# Substitutions in an antibody Fv modelled against a PqqD family protein

The target is a PqqD family protein from Microbacterium.

Target sequence: MKRVRPSDQCAVIDDDGVVYVAPLPDGPILVLDGVSALIWQTVCDSQIDDAVAYVADATGQRPEDIAGHVDAFVTDLVRRGALVVDDHG

Starting Fv, numbered sequentially along each chain: VH: EVQLVESGGGLVQPGRSLKLSCLASGSTSSLLSMKWIRQAPGKGLEWVASIFLRFSKTYYADTVKGRFTISRDNARNTLYLQMTSLRSEDTALYYCAATAIYNSYPVIDFWGPGTVVTVSS VL: EIVLTQSPTTMAASPGEKVTLNCLASSSVSYITWYQQKSGASPKLWIYGTSNLASGVPNRFSGSGSGTSYSLAISSMEAEDVATYYCLHKSYGARLTFGAGTKLELK

Computed backbone of the complex, before any changes:
């Protein structure tokens, strides 16, 4: 799985379990809450090797079912410019 | 290998407070979360609270929400349960437990021996 | 809220008998985890993801099920299998629900 990080072109605020992602200098703010906030936090954390397990713990869903959702989330946010692929490995 | 040892249990009157501790040792860096799970005398297992170790995100059973606070001291490798407004139905053996990851499944695989809390007049 | 109903509440089996312990969920769940607890001891992970045996669990144990109906089976009862067995479901919001347990005794 390719590692991702927040785009330098966005400001990111984590407030009371909600993640706000704001394109700079202006633009519509992405609001990530619940499971979406957890996915963002886990995929962006370089110390976490298994984001699927964290999401499975929060949702009670099978890891096999979660993997597709995490991949779709990452793909969508890379396309939107909120995440960038860190392919330096 | 992870080892968990609870402490801080005792006899308290209803309405009072008590703070439980759980010292974790061994290979703790790979753990997903830690939990408090209790077992009333002669009864089954009941989940109380969970904390994710990376984000300190917390979850509580409805029966303890607003009264209990789970927290962790990373420097001391210690999990806490601050209990307030204690009731007789909180009487139980309180286990500290830790969640490992097996094939992306979160599984509670490490348990301490537990600490007894008795809430009685 | 999901309720897990374990049956029977208590079961006795002779050495060599096949044992089946049931866990019925009040609505469909994705998978069940099983724990073994011997008298005076902490619970031990026994089966996770419905059917995966935890490390050190003898091959005479198996887990199966889907939807609302799950079971733990022992192909041939042994004295060391005397314990209480709990099923566990994890739901949205990190809520954990245990069944009330099935106490397995030696006949």
């Amino acid at each position: 799985m390719k590692r991702v990080r927040p785009s330098d072109q966005c400001a990111v605020i984590d407030d009371d379990g909600v993640v706000y992602v704001a394109p700079l200098p202006d633009g519509p703010i992405l609001v990530l809450d619940g499971v979406s906030a957890l996915i963002w936090q886990t995929v962006c954390d370089s110390q976490i090797d298994d984001a699927v397990a964290y999401v499975a713990d929060a949702t009670g869903q099978r890891p096999e079912d979660i993997a597709g959702h995490v991949d779709a989330f990452v793909t969508d946010l890379v396309r939107r410019g909120a995440l960038v692929v860190d392919d330096h490995g | 290998e992870v080892q968990l040892v609870e402490s801080g249990g005792g006899l308290v009157q209803p309405g009072r407070s008590l703070k439980l501790s759980c010292l974790a040792s061994g290979s703790t860096s790979s753990l997903l979360s830690m939990k408090w799970i209790r077992q009333a005398p002669g009864k089954g297992l009941e989940w109380v609270a969970s904390i994710f170790l990376r984000f300190s995100k917390t979850y509580y059973a409805d029966t303890v929400k607003g009264r209990f606070t789970i927290s962790r001291d990373n420097a001391r490798n210690t999990l806490y349960l601050q209990m307030t407004s204690l009731r007789s139905e909180d009487t139980a053996l309180y286990y500290c437990a830790a969640t490992a990851i097996y094939n992306s499944y979160p599984v509670i695989d490490f348990w301490g021996p537990g600490t007894v809390v008795t809430v009685s007049s | 809220e999901i309720v897990l109903t374990q049956s029977p509440t208590t079961m006795a089996a002779s050495p060599g008998e096949k044992v089946t312990l049931n866990c019925l969920a009040s609505s469909s769940v994705s998978y069940i985890t099983w724990y073994q607890q011997k008298s005076g001891a902490s619970p031990k992970l026994w089966i996770y993801g419905t059917s995966n045996l935890a490390s050190g669990v003898p091959n005479r144990f198996s887990g199966s099920g889907s939807g609302t109906s799950y079971s733990l089976a022992i192909s041939s009862m042994e004295a060391e299998d005397v314990a209480t067995y709990y099923c566990l479901h994890k739901s949205y919001g990190a809520r954990l629900t245990f069944g009330a347990g099935t106490k397995l005794e030696l006949k």

All structures and binding effects are computed, so they are plausible estimates rather than measurements.

## Step 1: VH Leu32→Ile, Phe52→Leu; VL Tyr92→Phe

VH Leu32 (CDR-H1) lies against target Tyr54 and Asp57, VH Phe52 (CDR-H2) meets Asp57, and VL Tyr92 (CDR-L3) shares a backbone hydrogen bond with target Thr59. The variant is predicted to roughly preserve affinity, and the starting design remains the current lead. VH Ile32 adds target Ala53 and VL Phe92 packs against Val35 and Thr59, perhaps offsetting the looser fit of VH Leu52.

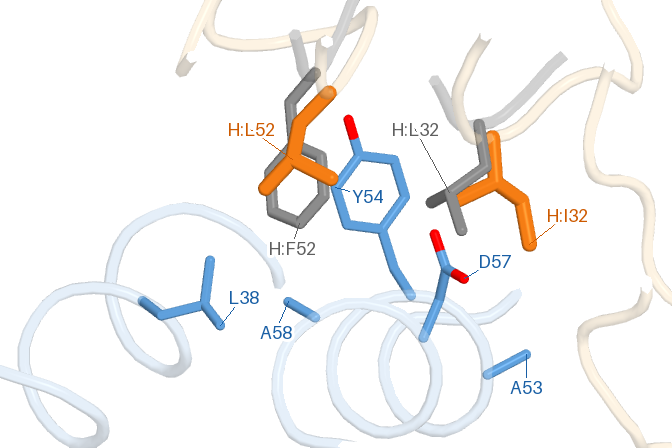
VH Leu32→Ile and Phe52→Leu near target Ala53, Tyr54 and Asp57, with old side chains gray, new ones orange and target residues blue. Each close-up shows one of several predicted models, with close polar atoms joined by dashes; the description keeps to bonds found in a majority of the models.

## Step 2: VH Arg54→Ile, Phe55→Leu; VL Lys90→Thr

VH Arg54 (CDR-H2) and VL Lys90 (CDR-L3) form salt bridges with target Asp45 and Asp57, respectively, while VH Phe55 covers target Leu38, Gln41, Thr42, Ile48 and Tyr54. Predicted recognition is far poorer than in the current lead. No reliable complex emerges, plausibly because both aspartates lose a positive partner.

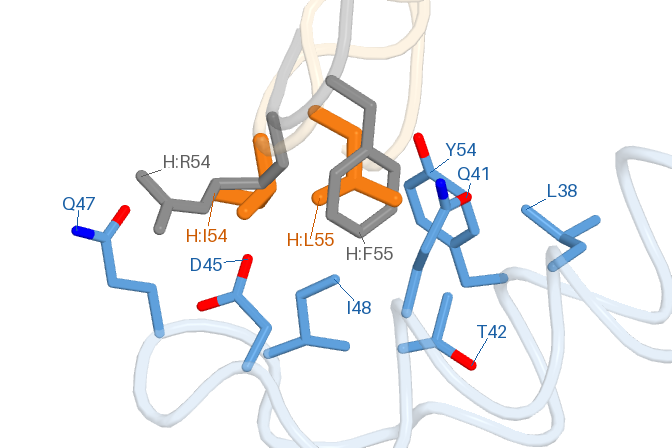
VH Arg54→Ile and Phe55→Leu near target Asp45, Ile48 and Tyr54.

## Step 3: VH Phe52→His, Phe55→Thr; VL Lys90→His, Ala94→Ser

VH Phe52 and VL Lys90 contact target Asp57, VH Phe55 covers the Tyr54 patch, and the VL Ala94 backbone bonds to target Ala58. So edited, the Fv is expected to bind less strongly. Its placement is uncertain, so contacts cannot explain the decline.

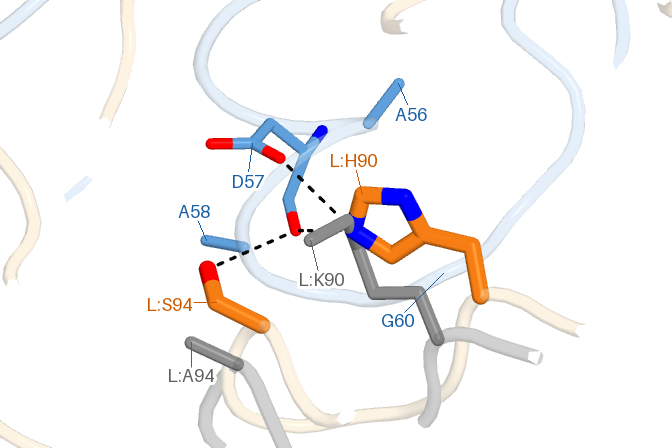
VL Lys90→His and Ala94→Ser near target Asp57 and Ala58.

## Step 4: VH Ser104→Gly, Tyr105→Glu; VL Ser91→Asp, Gly93→Ala

In CDR-H3, VH Ser104 hydrogen-bonds to target Asp50, and VH Tyr105 to Arg62 and Glu64. VL Ser91 grazes the target, and VL Gly93 bonds to its Ala58 backbone. The variant is modelled as affinity-lowering. VH Glu105 gains a salt bridge to target Arg62, which apparently cannot make up for the lost hydrogen bonds.

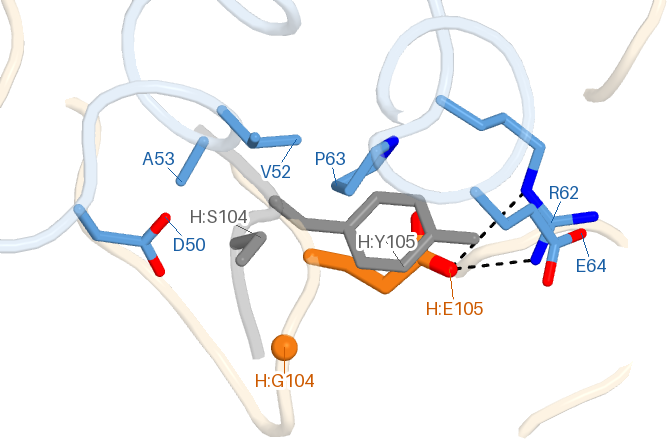
VH Ser104→Gly and Tyr105→Glu near target Asp50, Arg62 and Glu64.

## Step 5: VH Ser33→Leu, Arg54→Lys, Ser104→Asn

The three original residues engage target Asp57, Asp45 and Asp50, respectively. Computed recognition falls far below that of the current lead, with no dependable binding geometry. Leucine cannot replace the VH Ser33 hydrogen bond, although any of the three substitutions could be responsible.

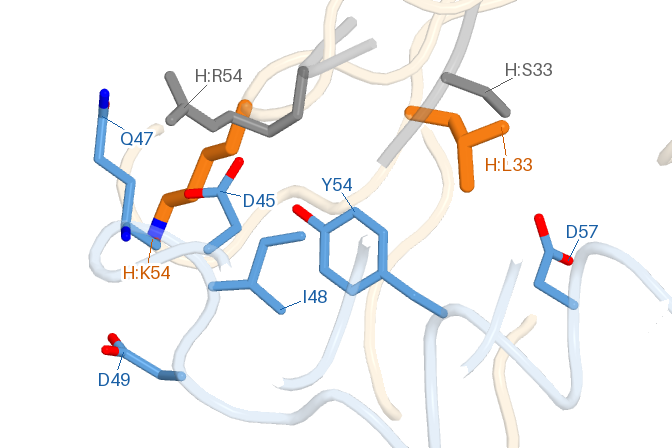
VH Ser33→Leu and Arg54→Lys near target Asp45, Tyr54 and Asp57.

## Step 6: VH Leu32→Ile, Phe55→Asp; VL Ser30→Asn, Lys90→Arg

VH Leu32 and Phe55 both touch target Tyr54, VL Ser30 (CDR-L1) bonds to target Gln61 and Arg62, and VL Lys90 pairs with Asp57. With these substitutions, the Fv is predicted to bind more strongly and becomes the current lead.

VH Ile32 reaches target Ala53, VH Asp55 hydrogen-bonds to Tyr54, and VL Asn30 exchanges Gln61 for the Gly60 backbone. VL Arg90 keeps the salt bridge. No single change can be credited, but the broad packing of VH Phe55 appears dispensable here.

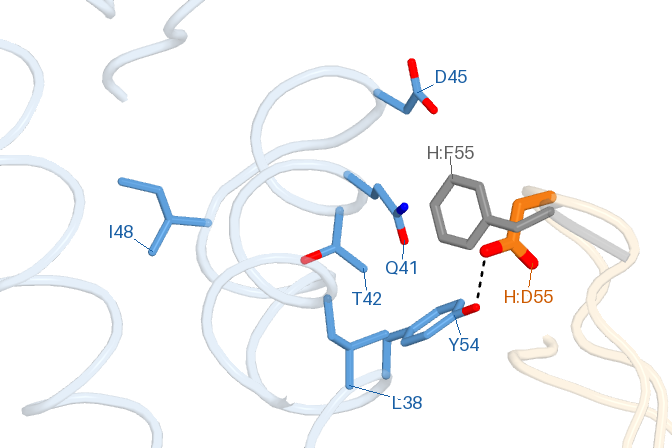
VH Phe55→Asp near target Gln41, Ile48 and Tyr54.

## Step 7: VH Phe52→Ser, Asp55→Tyr; VL Ser91→Tyr, Ala94→Gly

VH Phe52 now rests against target Tyr54, Asp57 and Ala58, and VH Asp55 bonds to Tyr54. VL Ser91 skims target Ala58, while VL Ala94 bonds to it. The variant is predicted to be sharply affinity-lowering. It has no trustworthy placement, so lost aromatic packing and crowding by tyrosine are only conjectures.

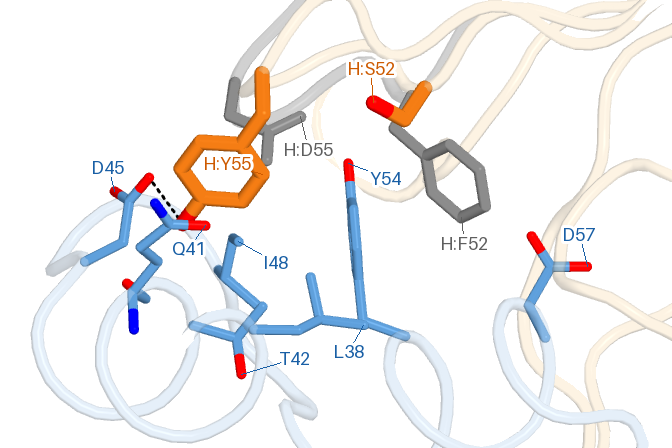
VH Phe52→Ser and Asp55→Tyr near target Ile48, Tyr54 and Asp57.

## Step 8: VL Ser91→Thr

VL Ser91 only brushes target Ala58, Thr59 and Gly60. In the threonine variant, modelled recognition is poorer than in the current lead. Threonine makes the same marginal contacts, and VH Arg54 gains packing against target Gln47 and Ile48, leaving the loss unexplained.

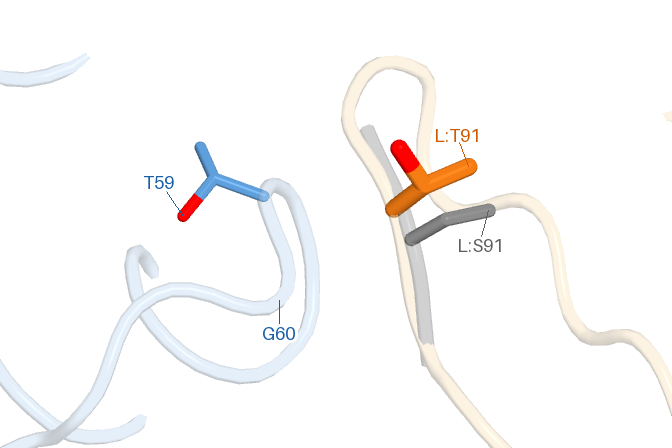
VL Ser91→Thr near target Thr59 and Gly60.

## Step 9: VH Ser33→Thr

VH Ser33 hydrogen-bonds to target Asp57 from CDR-H1. Given threonine here, the Fv is expected to bind far less strongly. No convincing complex forms. Because the hydroxyl is retained, the added methyl group may fit poorly in these surroundings.

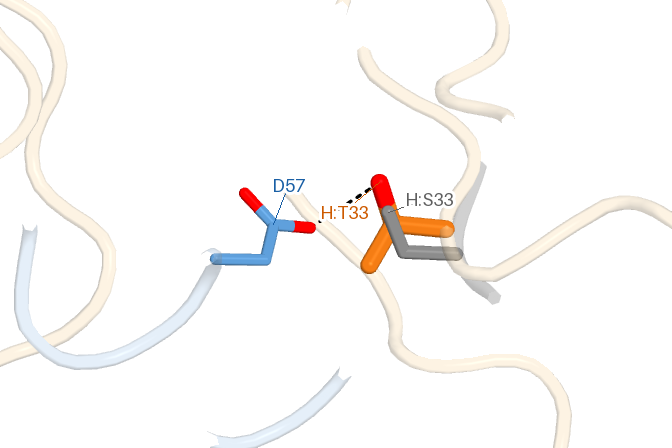
VH Ser33→Thr near target Asp57.

## Step 10: VH Ile32→Leu, Ser33→Asp, Phe52→His; VL Asn30→Ser

VH Ile32 touches target Ala53 and Tyr54, VH Ser33 and Phe52 meet Asp57, and VL Asn30 bonds to target Gly60 and Arg62. The variant is computed to be strongly affinity-lowering. The geometry is unresolved, but VH Asp33 might repel target Asp57.

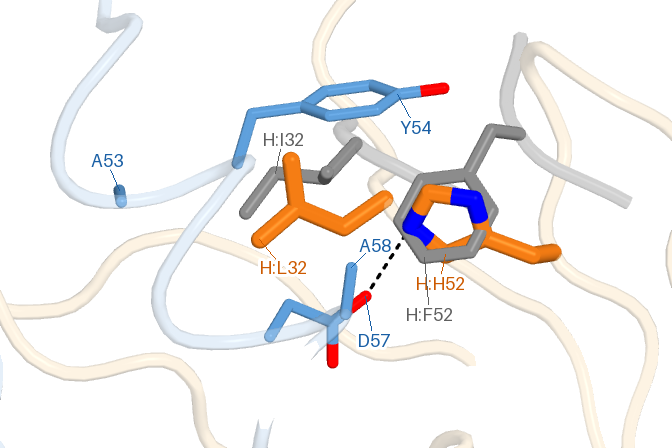
VH Ile32→Leu and Phe52→His near target Ala53, Tyr54 and Asp57.

## Step 11: VH Leu31→Phe, Ile101→Pro; VL Ala94→Ser

VH Leu31 (CDR-H1) makes no lasting contact, VH Ile101 (CDR-H3) touches target Ala53, and VL Ala94 bonds to the Ala58 backbone. Predicted recognition improves, and this variant becomes the current lead.

VL Ser94 engages target Asp57 through both backbone and hydroxyl. VH Pro101 adds packing against target Asp50, and VH Ser104 regains its bond to that residue, possibly because proline stiffens the loop. VH Phe31 has no steady contact, and VH Asp55 releases target Tyr54. Better engagement of the two target aspartates may underlie the joint gain.

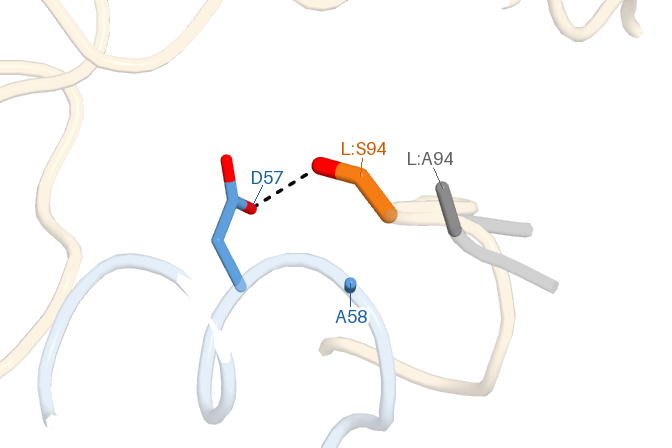
VL Ala94→Ser near target Asp57 and Ala58.

## Step 12: VL Tyr92→Ser

VL Tyr92 now only skims target Ala58 and Thr59. With serine, the Fv is expected to bind about as strongly, and the current lead stands. VL Ser92 bonds to the target Thr59 backbone, while the VL Ser94 backbone bond moves from Asp57 to Ala58. The aromatic ring seems to contribute little.

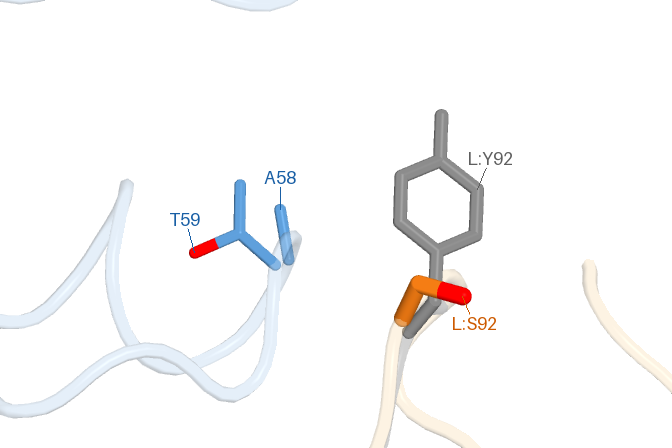
VL Tyr92→Ser near target Ala58 and Thr59.

## Step 13: VH Ser33→Thr

VH Ser33 still hydrogen-bonds to target Asp57, now alongside the step 11 substitutions. The variant is predicted to be affinity-enhancing and becomes the current lead.

Threonine keeps the bond, while target Asp57 loses a salt bridge from VH Lys35 and packing from VH Phe52, so the contacts do not explain the gain. The contrast with step 9 suggests that the intervening substitutions let the site accommodate a branched side chain.

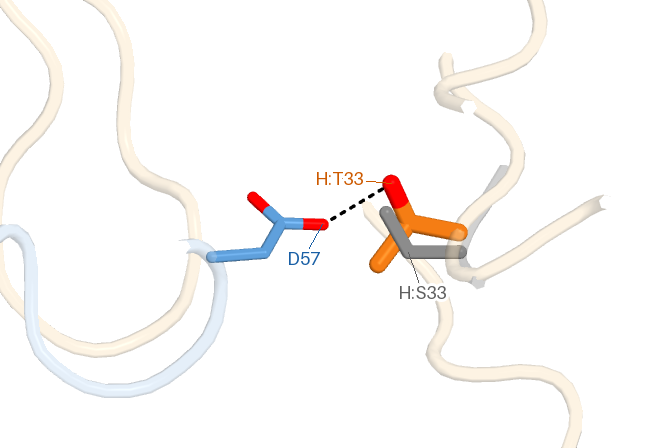
VH Ser33→Thr near target Asp57.

## Step 14: VL Gly93→Ala

VL Gly93 pairs with the backbone of target Ala58. In the alanine variant, computed recognition about equals that of the current lead, which is retained. VL Ser94 loses packing against target Asp57, but the Ala58 bond persists, presumably because it needs no particular side chain.

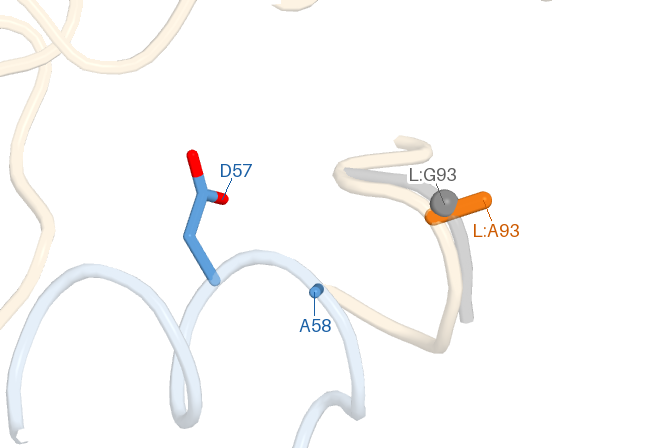
VL Gly93→Ala near target Asp57 and Ala58.

## Step 15: VL Arg90→Gly

VL Arg90 lies against target Asp57 and forms a salt bridge with it. Without this side chain, the Fv is predicted to bind less strongly. Glycine merely grazes target Gly60, and the lost charge pairing is the likely cause.

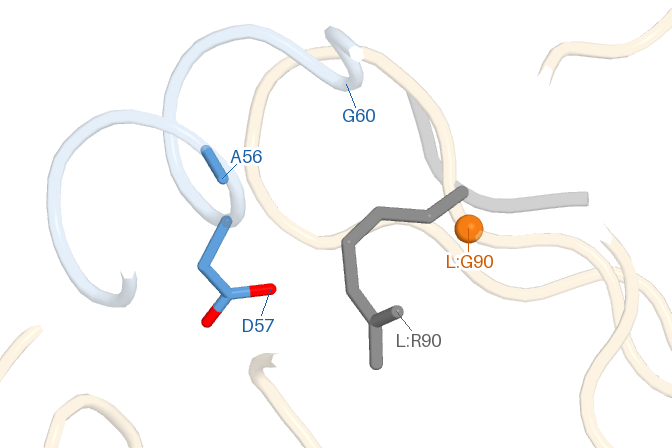
VL Arg90→Gly near target Asp57 and Gly60.

## Step 16: VH Pro101→Ile, Ser104→Gly; VL Asn30→Ser, Tyr92→Ser

VH Pro101 and Ser104 engage target Asp50, VL Asn30 bonds to Gly60 and Arg62, and VL Tyr92 makes only glancing contact. The variant is modelled as markedly affinity-lowering. VH Ile101 keeps proline's contacts and VL Ser92 engages target Thr59, but the hydrogen bonds to Asp50 and Gly60 disappear. These losses, perhaps with a more flexible CDR-H3, could account for the drop.

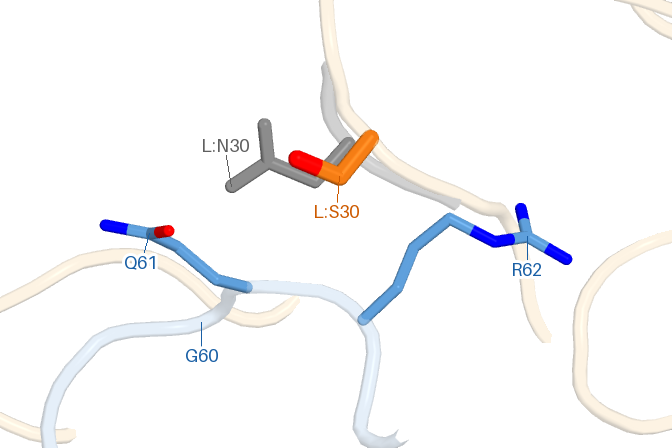
VL Asn30→Ser near target Gly60, Gln61 and Arg62.

## Step 17: VH Arg54→Val

VH Arg54 runs along target Gln41, Ile48 and Tyr54 and pairs with Asp45. With valine, predicted recognition is poorer than in the current lead. Only the Ile48 and Tyr54 contacts remain, suggesting that arginine's reach and charge matter beyond nonpolar packing.

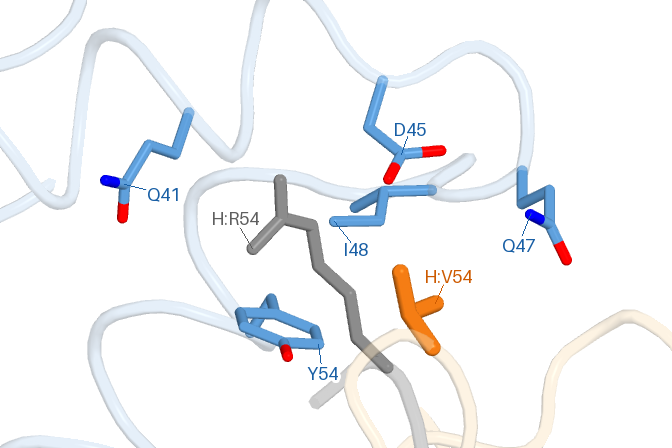
VH Arg54→Val near target Asp45, Ile48 and Tyr54.

## Step 18: VL Asn30→Thr

VL Asn30 hydrogen-bonds to target Gly60 and Arg62. Carrying threonine, the Fv is expected to bind about as strongly, and the current lead is kept. Both bonds vanish while packing against Arg62 remains, so they may matter little, or renewed contact between VH Phe52 and target Asp57 may compensate.

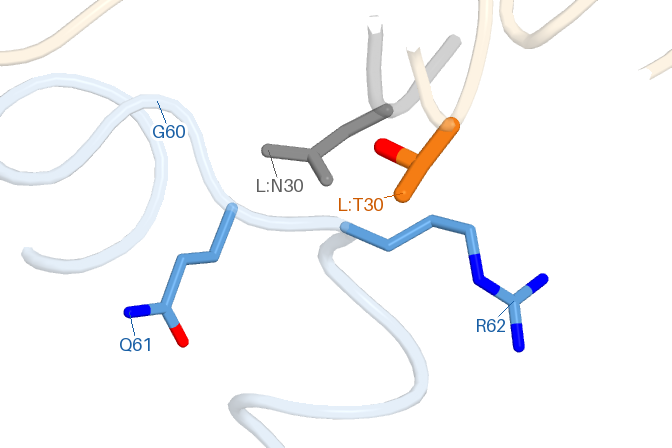
VL Asn30→Thr near target Gly60 and Arg62.

## Final design and target preferences

The step 13 design is best overall, with predicted binding far better than that of the starting Fv. It carries VH Phe31, Ile32, Thr33, Asp55 and Pro101, and VL Asn30, Arg90 and Ser94.

Final Fv: VH: EVQLVESGGGLVQPGRSLKLSCLASGSTSSFITMKWIRQAPGKGLEWVASIFLRDSKTYYADTVKGRFTISRDNARNTLYLQMTSLRSEDTALYYCAATAPYNSYPVIDFWGPGTVVTVSS VL: EIVLTQSPTTMAASPGEKVTLNCLASSSVNYITWYQQKSGASPKLWIYGTSNLASGVPNRFSGSGSGTSYSLAISSMEAEDVATYYCLHRSYGSRLTFGAGTKLELK

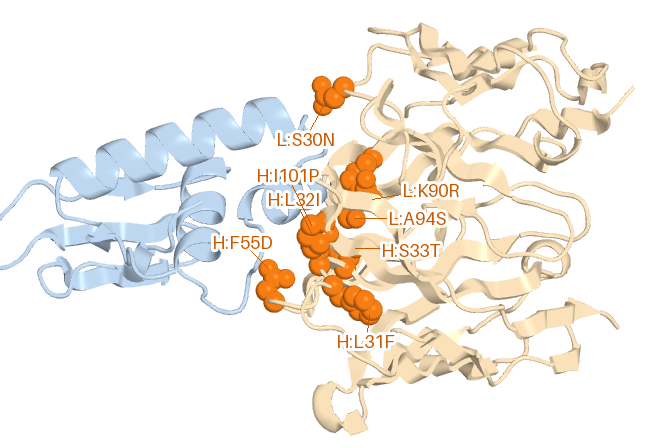
The final complex, with the target pale blue, the binder pale orange and substituted side chains as orange spheres.

The predictions favor positive charges and hydroxyl groups facing the target's aspartates. Target Asp57 is central, receiving a salt bridge from VL Arg90 and hydrogen bonds from VH Thr33 and VL Ser94. Target Asp45 pairs with the long VH Arg54, and Asp50 with the small VH Ser104. Around these, nonpolar VH Ile32, Phe52, Pro101 and Pro106 cover the target helix from Ala53 to Ala58, while aromatic VH Tyr105 and VL Tyr31 meet target Arg62 to Glu64.

VL positions 30, 92 and 93 tolerate the single changes tried. The predictions disfavor removing either arginine or placing threonine at VL 91. Less certainly, since they occur only in combinations, they disfavor glycine at VH 104, polar residues at VH 52, and leucine or aspartate at VH 33. That position appears to need a small hydroxyl side chain, with threonine favored only once the step 11 substitutions are present.